An antibody Fv against the SCP2 domain of hydroxysteroid dehydrogenase-like protein 2

The starting design is an antibody Fv: VH: EVQLVQSGAEVKKPGSSVKVSCKASGGSSNDYFVSWVRQAPGQGLEWMGAISPGFGWLNYAQKFQGRVTITADESTSTAYMELSSLRSEDTAVYYCARLDLEGTKQYYWGQGTLVTVSS VL: NFMLTQPHSVSESPGKTVTISCTRSSGSISLFDVQWYQQRPGSAPTTVIYENNKRPSGVPDRFSGSIDSSSNSASLTISGLKTEDEADYYCQSIDTIVDELVFGGGTKLTVL

Its target is the SCP2 domain of Xenopus laevis hydroxysteroid dehydrogenase-like protein 2: ASPLQETFKAIERSVNEEAVKSTQGIYQFVLSGEESGNWFLDLKNDKGGVGKGEPSTKADVVMSMDSGDFIKMFAGKMKPTMAFMSGKLKIKGDMGLALKLEKILGQMN

Here is the predicted structure of the unmutated complex.
Amino acid sequence: ASPLQETFKAIERSVNEEAVKSTQGIYQFVLSGEESGNWFLDLKNDKGGVGKGEPSTKADVVMSMDSGDFIKMFAGKMKPTMAFMSGKLKIKGDMGLALKLEKILGQMN
Amino acid sequence: EVQLVQSGAEVKKPGSSVKVSCKASGGSSNDYFVSWVRQAPGQGLEWMGAISPGFGWLNYAQKFQGRVTITADESTSTAYMELSSLRSEDTAVYYCARLDLEGTKQYYWGQGTLVTVSS
Amino acid sequence: NFMLTQPHSVSESPGKTVTISCTRSSGSISLFDVQWYQQRPGSAPTTVIYENNKRPSGVPDRFSGSIDSSSNSASLTISGLKTEDEADYYCQSIDTIVDELVFGGGTKLTVL
Repeated sequence: ASPLQETFKAIERSVNEEAVKSTQGIYQFVLSGEESGNWFLDLKNDKGGVGKGEPSTKADVVMSMDSGDFIKMFAGKMKPTMAFMSGKLKIKGDMGLALKLEKILGQMN
Repeated sequence: EVQLVQSGAEVKKPGSSVKVSCKASGGSSNDYFVSWVRQAPGQGLEWMGAISPGFGWLNYAQKFQGRVTITADESTSTAYMELSSLRSEDTAVYYCARLDLEGTKQYYWGQGTLVTVSS
Repeated sequence: NFMLTQPHSVSESPGKTVTISCTRSSGSISLFDVQWYQQRPGSAPTTVIYENNKRPSGVPDRFSGSIDSSSNSASLTISGLKTEDEADYYCQSIDTIVDELVFGGGTKLTVL
């Protein structure tokens, strides 16, 4: 599996009912570069989930960045606040959900 | 619109410390970023470090590592920068600059605080 | 670890156009947002351009920003120069490897 697919597999393993309860947010990821594509993380409905493409209900936050940078950010090699401040990460919608994603996912593990 | 008011000018002796405050009014949420930037007389802007308390972010420029401490008191909307082991080269105007992350992604600057280090 | 290099000074007559360059020493300038700050004598800096080419409310449209990947530089362009534009101008970007804000050395604009 690609590095990006492995990243989303790791995210999916962190999804559970507690994460849904505590987060109550839907993320849309719009990734560019080497592994371009759209993905979503649902931490709002039912038991939550990860999928390729668009979520079934409107996302609370849309995060756009290069796929390589996304992988680095998830791995802890780039902080979301610095990625946002530098322009590598573009955010539309709920800023708090976007910028705290590393903590949310880390707490799930 | 955010307004930043900094503490007044200070005269310090070499080897001492200074703590400059930066109080915000009109700012929005806890989602903000405060940088500290200094400017020696006739010189350019030099970044010292920054804090974002809501995101647990704190970093110092390598040049100032070990001498600078940046903190924030969210209850009073005040950020602080403390610089220790002062030398004459630390004579500068010290600015705070704040970015509210839920608004336009631009910095708003305080009026500056002159710190003079002389024996 | 990179530097942002600006000319030390530029000058131009009222009504004319000036361009201030900001050249990045390593890494691609186009991959990171560039801000521009104006500092009039005796005053704190103010933002005139953010996110490469956006103007804050209240900044006249005669201020514009651009990125040139081929020269690895950003530019601040001021058209219709006014005497009130006489100031120091600084570019700024972020180094995401060391998590530091990086300022250019500054450019003194004289309007004669």

Nothing was measured; all structures and effects on binding are a model's predictions. Numbering is sequential along each chain. Binder residues are marked VH or VL, and unmarked residues are the target's.

VH Phe33, VH Leu99, VH Tyr107 and VL Ile94 surround Met85 on a target helix, while VH Leu101 and VH Lys105 meet Phe84. VH Phe55 rests against Thr81, Leu99 and Lys100, and VL Asp33 forms a salt bridge with Lys90 on a strand.

Problem: What do VH F55D in CDR-H2 and VL F32W in CDR-L1 do?

Solution: They are predicted to impair binding severely, leaving no reliable pose. Aspartate may be a poor substitute for a ring lying against Leu99, though the two changes cannot be separated.

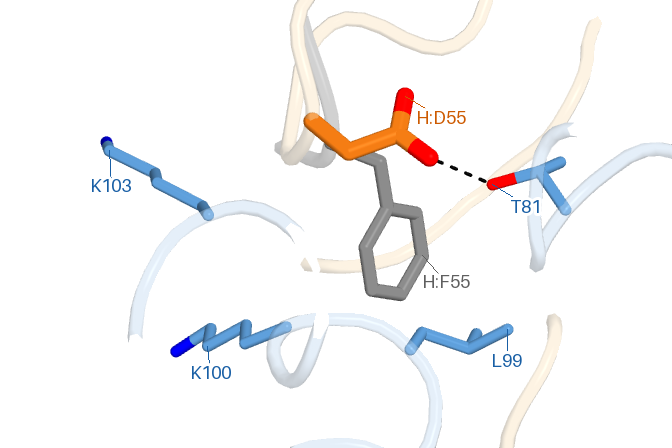
VH F55D near Thr81, Leu99 and Lys100, with the old side chain gray, the new orange and target residues blue. Only one of the repeated predictions is pictured each time, with dashes for its possible hydrogen bonds; a bond that most other predictions lack is treated as absent in the text.

Problem: How do VH F55R and, in CDR-H3, VH L101D fare?

Solution: They come out far behind in the prediction, and the binder cannot be placed confidently. Both put charges where hydrophobic side chains met Leu99 or Phe84, and burying charge is probably costly.

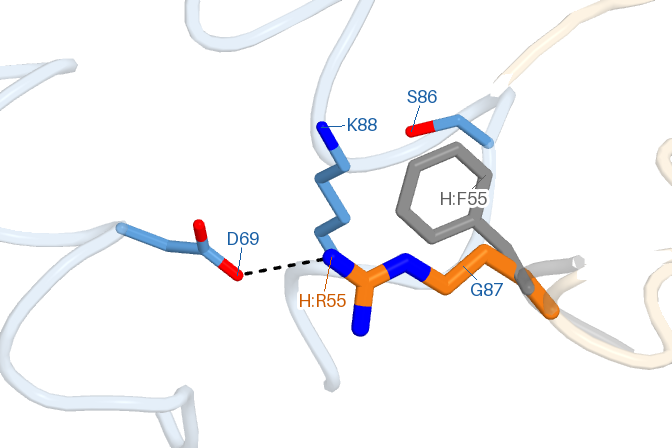
VH F55R with Ser86, Gly87 and Lys88, the old binder overlaid on the new pose.

Problem: What about VH L101I with VL F32Q?

Solution: The pair is predicted to be harmless but no better, and is not kept. Isoleucine retains Phe84 and reaches Met95 and Leu99, while glutamine trades the ring's Lys88 contact for Ser86.

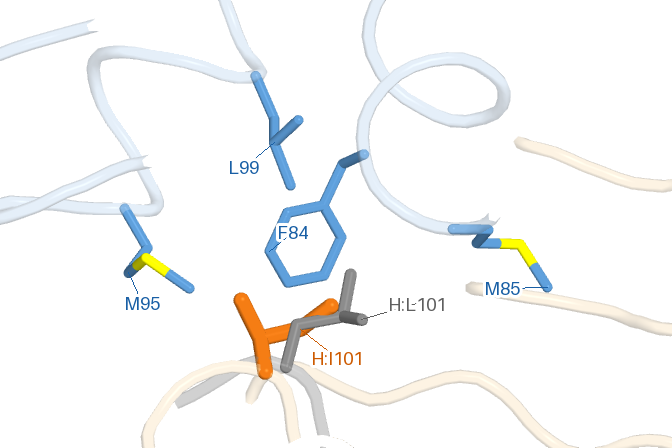
VH L101I beside Phe84, Met95 and Leu99.

Problem: What follows from VH F55I and VH Y107K?

Solution: Predicted binding is about level, so neither is kept. Isoleucine holds only Leu99, and lysine gives up tyrosine's contact with Met85. New packing elsewhere, including VH Phe33 against Leu99, may compensate.

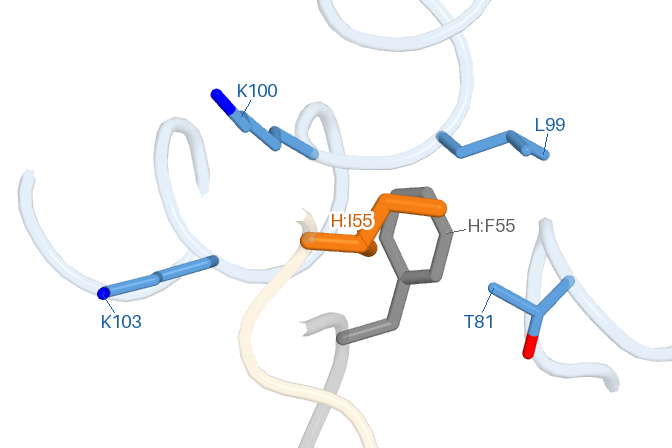
VH F55I with Thr81, Leu99 and Lys100.

Problem: What does VH L99W do in CDR-H3?

Solution: It is computed to be unfavorable. Tryptophan adds Phe84 to leucine's Met85 contact, but VH Lys105 loses its packing and hydrogen bond with Phe84, which suggests crowding.

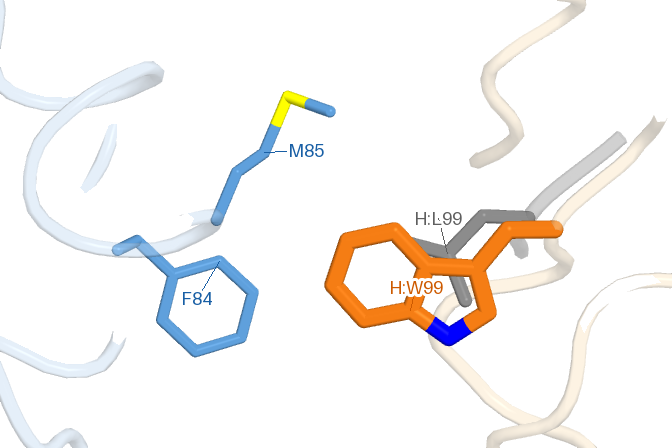
VH L99W beside Phe84 and Met85.

Problem: How do VL L31S and, in CDR-L3, VL I94V compare?

Solution: They roughly tie with the start in the prediction and are set aside. In a shifted pose, serine's backbone hydrogen-bonds to Lys88, which leucine only grazed. Valine keeps Ser86 but leaves Met82 and Met85.

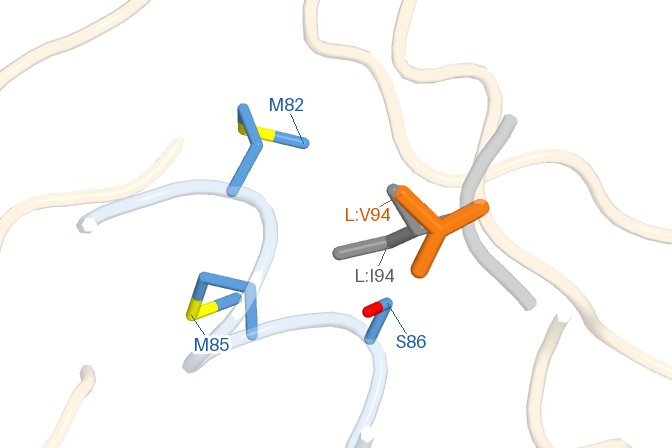
VL I94V with Met82, Met85 and Ser86.

Problem: What happens with VH W57D and VH K105W?

Solution: The computed effect is neutral, and the start stands. Aspartate exchanges packing against Lys79 and Met82 for hydrogen bonds to Thr81, but approaches the target's like-charged Glu102. The new tryptophan covers Phe84 and Met85 without lysine's hydrogen bond. Gains and losses may cancel.

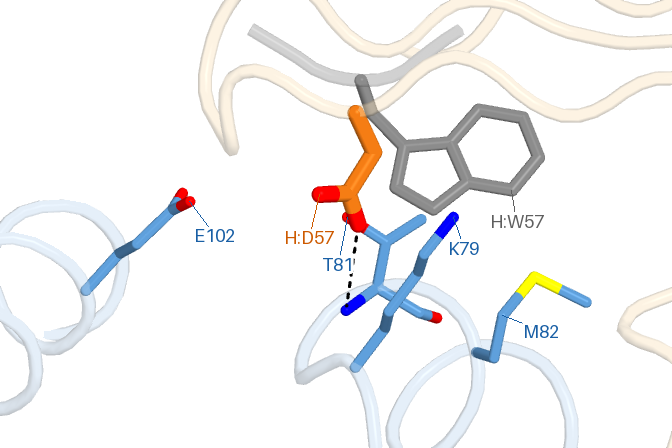
VH W57D with the target's Lys79, Thr81, Met82 and Glu102.

Problem: And VL F32W with VL I94A?

Solution: This trial is inferior by the score. Tryptophan adds Ser86 to the Lys88 contact, but alanine reaches neither Met82 nor Met85. Valine lost those same contacts harmlessly, so that loss alone is an incomplete explanation.

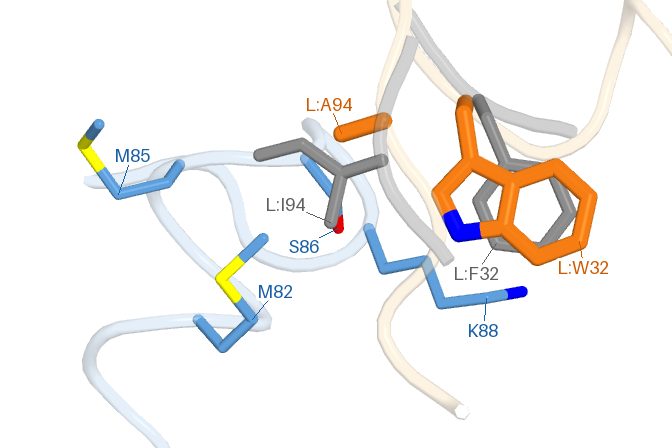
VL I94A and VL F32W with Met82, Met85, Ser86 and Lys88.

Problem: What does VH D31S do in CDR-H1?

Solution: It is predicted to improve binding and is carried forward. Aspartate only brushed Gly96, and serine has no lasting contact, so contacts do not explain the gain. Removing charge near a hydrophobic surface may help.

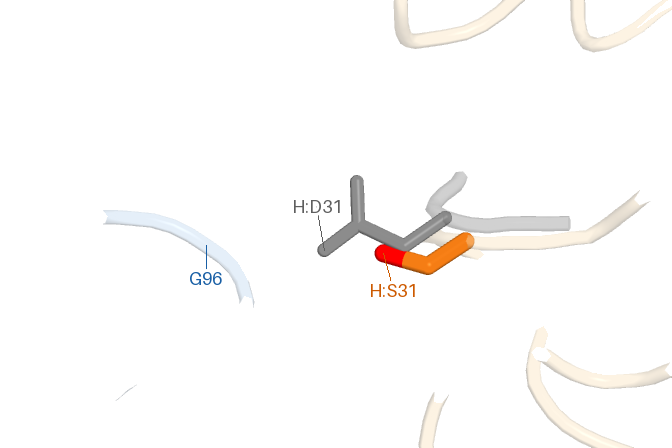
VH D31S near Gly96.

Problem: How do VL D33L and VL D99F fare?

Solution: They are predicted to be very harmful, with no dependable pose. The aspartates formed salt bridges with Lys90 and Lys79 respectively, which probably help orient the binder and which hydrophobic side chains cannot replace.

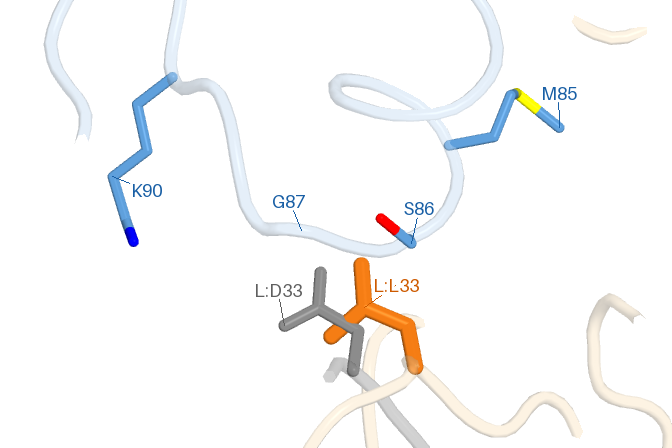
VL D33L with Ser86, Gly87 and Lys90.

Problem: What comes of VH W57H with VH K105N?

Solution: The pair is computed to be strongly unfavorable, and its placement is uncertain. Tryptophan lay against Thr81 and Met82, and lysine hydrogen-bonded to the Phe84 backbone. Both were replaced harmlessly before, so these smaller polar substitutes perhaps offer too little in return.

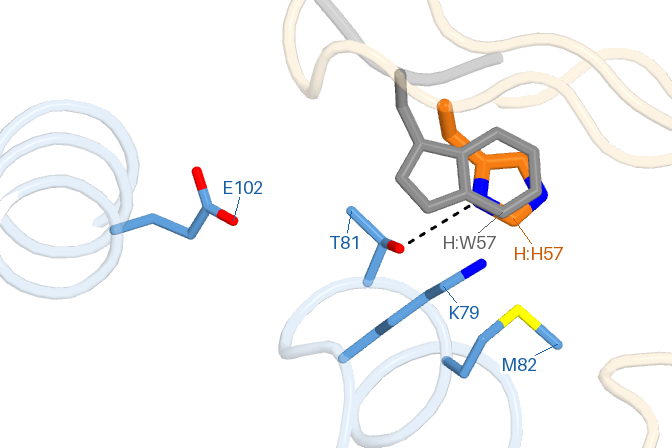
VH W57H with Lys79, Thr81 and Met82.

Problem: What is the effect of VL T96L in CDR-L3?

Solution: Predicted binding hardly moves, and the change is not kept. Leucine settles against Met78, Met82, Ser86 and Lys88, where threonine made only glancing contact. More contact need not mean a better design.

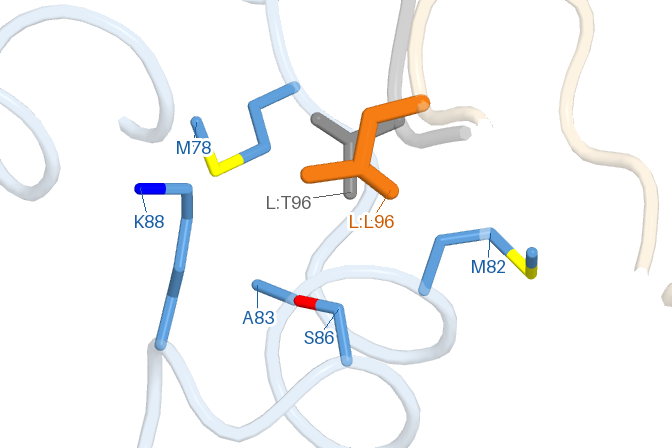
VL T96L among Met78, Met82, Ser86 and Lys88.

Problem: What about VL F32D with VL I94V?

Solution: They come out ahead in the prediction and join the best design so far. Aspartate touches Ser86 and replaces ring packing against Lys88 with a salt bridge. Valine keeps Met85 and Ser86 but releases Met82. The charge pair is a plausible cause, though no trial isolates it.

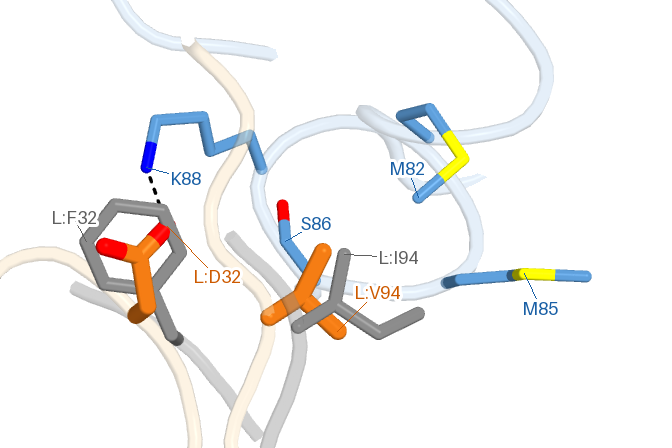
VL I94V and VL F32D with Met82, Met85, Ser86 and Lys88.

Problem: What do VL D33T and VL D99Y do?

Solution: They are predicted to impair binding greatly, and no trustworthy pose emerges. Both can hydrogen-bond, but apparently cannot stand in for the charges that paired with Lys90 and Lys79.

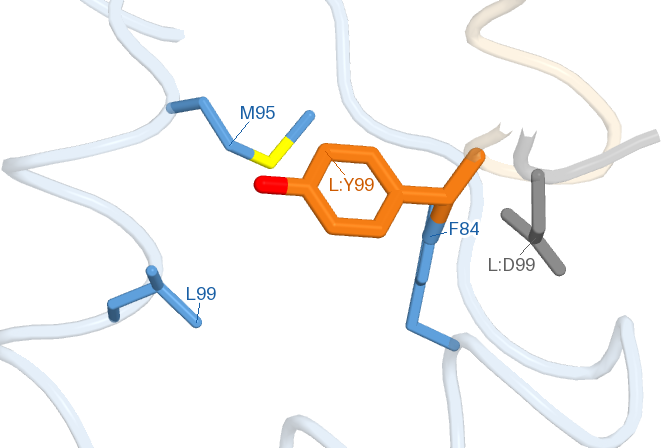
VL D99Y with Phe84, Met95 and Leu99, the old binder overlaid on the new pose.

Problem: How does VL D33Y fare alone?

Solution: It is predicted to be harmful. The backbone hydrogen bond with Ser86 survives and tyrosine reaches Gly87, but the Lys90 salt bridge disappears. Charge seems to matter more here than added packing.

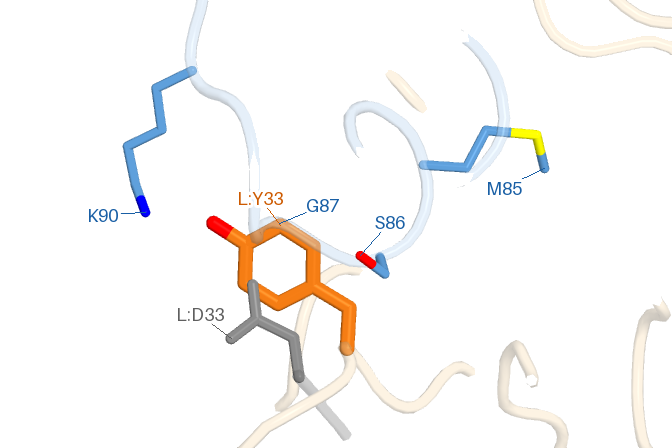
VL D33Y beside Ser86, Gly87 and Lys90.

Problem: What follows from VL E51Q in CDR-L2 with VL T96Q?

Solution: The pair falls behind in the prediction. VL Gln96 keeps threonine's contacts and hydrogen-bonds to Ser86, while VL Gln51, like the glutamate, only skims Lys90. VL Asp33 loses its salt bridge, possibly outweighing the new bond.

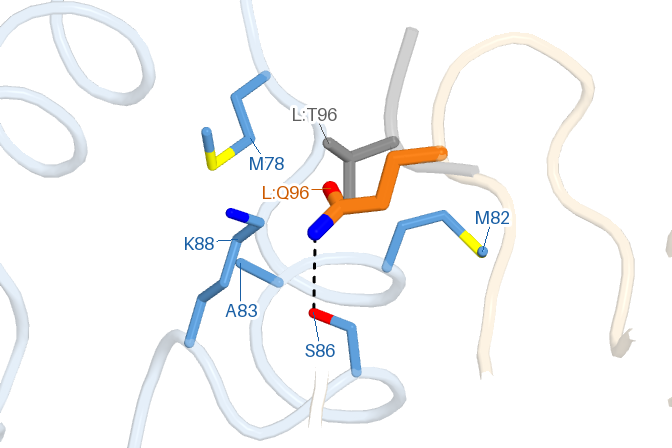
VL T96Q among Met82, Ser86 and Lys88.

Problem: What happens with VL V94M and VL E100V?

Solution: The result is computed to be unfavorable. Methionine adds Met82 to the Met85 and Ser86 contacts, and VL residue 100 stays at the fringe of Met82. Again VL Asp33 loses its bridge to Lys90.

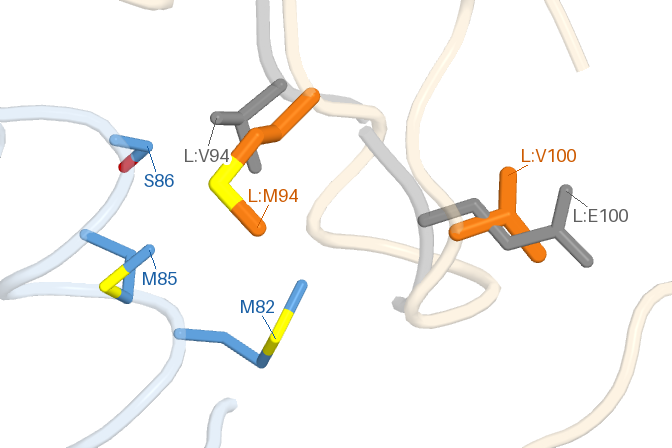
VL V94M and VL E100V with Met82, Met85 and Ser86.

Problem: And VL V94M by itself?

Solution: By the score it is inferior to the best design so far. Methionine reaches Met82, but the pose shifts and the Lys90 bridge breaks even with VL Glu100 intact. The longer side chain probably pushes the binder out of register.

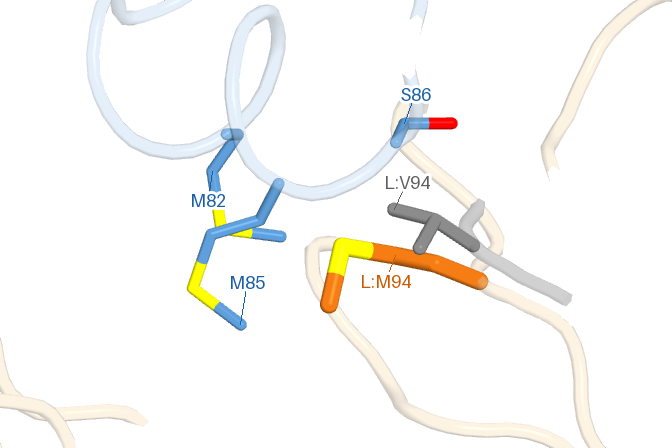
VL V94M beside Met82, Met85 and Ser86.

Problem: What do VH S52L in CDR-H2 and VH Y107W in CDR-H3 do?

Solution: They are predicted to be helpful, and both are kept. Tryptophan lies against Met85, which tyrosine now only grazed, and leucine just reaches Thr81 and Leu99, where serine had no steady contact. VH Trp57 gains a hydrogen bond to Thr81. Fuller hydrophobic cover may be the reason, but neither change can be credited alone.

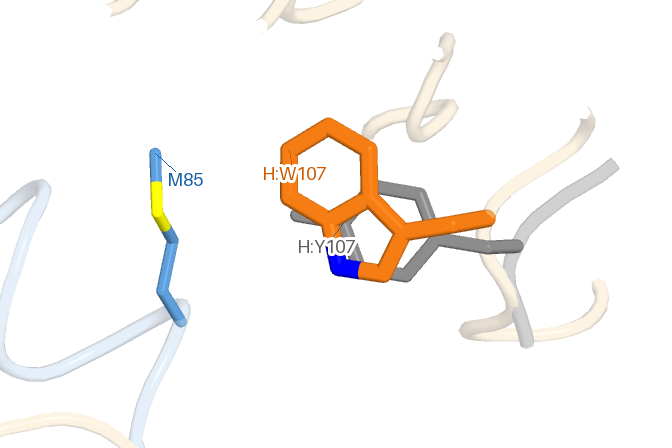
VH Y107W beside Met85.

The overall best design comes out far ahead of the start in the prediction, carrying VH D31S, S52L and Y107W with VL F32D and I94V: VH: EVQLVQSGAEVKKPGSSVKVSCKASGGSSNSYFVSWVRQAPGQGLEWMGAILPGFGWLNYAQKFQGRVTITADESTSTAYMELSSLRSEDTAVYYCARLDLEGTKQWYWGQGTLVTVSS VL: NFMLTQPHSVSESPGKTVTISCTRSSGSISLDDVQWYQQRPGSAPTTVIYENNKRPSGVPDRFSGSIDSSSNSASLTISGLKTEDEADYYCQSVDTIVDELVFGGGTKLTVL

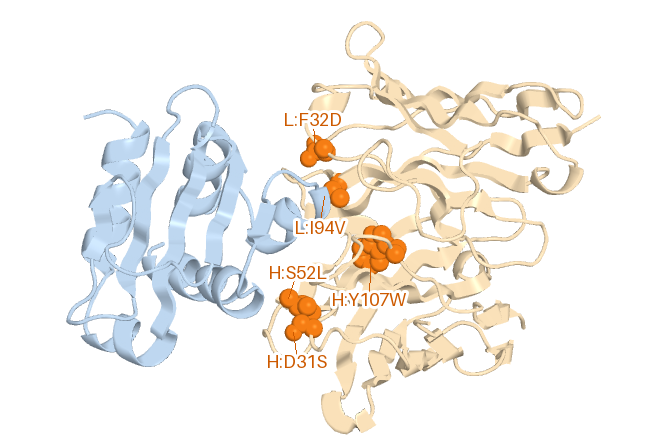
The final complex, with the target pale blue, the binder pale orange and side chains that differ from the start as orange spheres.

The predictions favor hydrophobic cover over Phe84, Met85, Met95 and Leu99, supplied by aromatic or branched side chains at VH positions 33, 55, 101 and 107. Alongside them, VH Trp57 hydrogen-bonds to Thr81 and VH Lys105 to the Phe84 backbone. Serine is preferred to aspartate at VH 31, and a compact, branched side chain suits VL 94.

They also favor aspartates at VL 32, 33 and 99, facing Lys88, Lys90 and Lys79, with the clearest support for VL Asp33. They argue against removing these acids, against extra bulk at VH 99 or VL 94 and, on the evidence of paired changes, against charge at VH 55 or 101. Added packing that costs the Lys90 salt bridge consistently comes out behind in the prediction.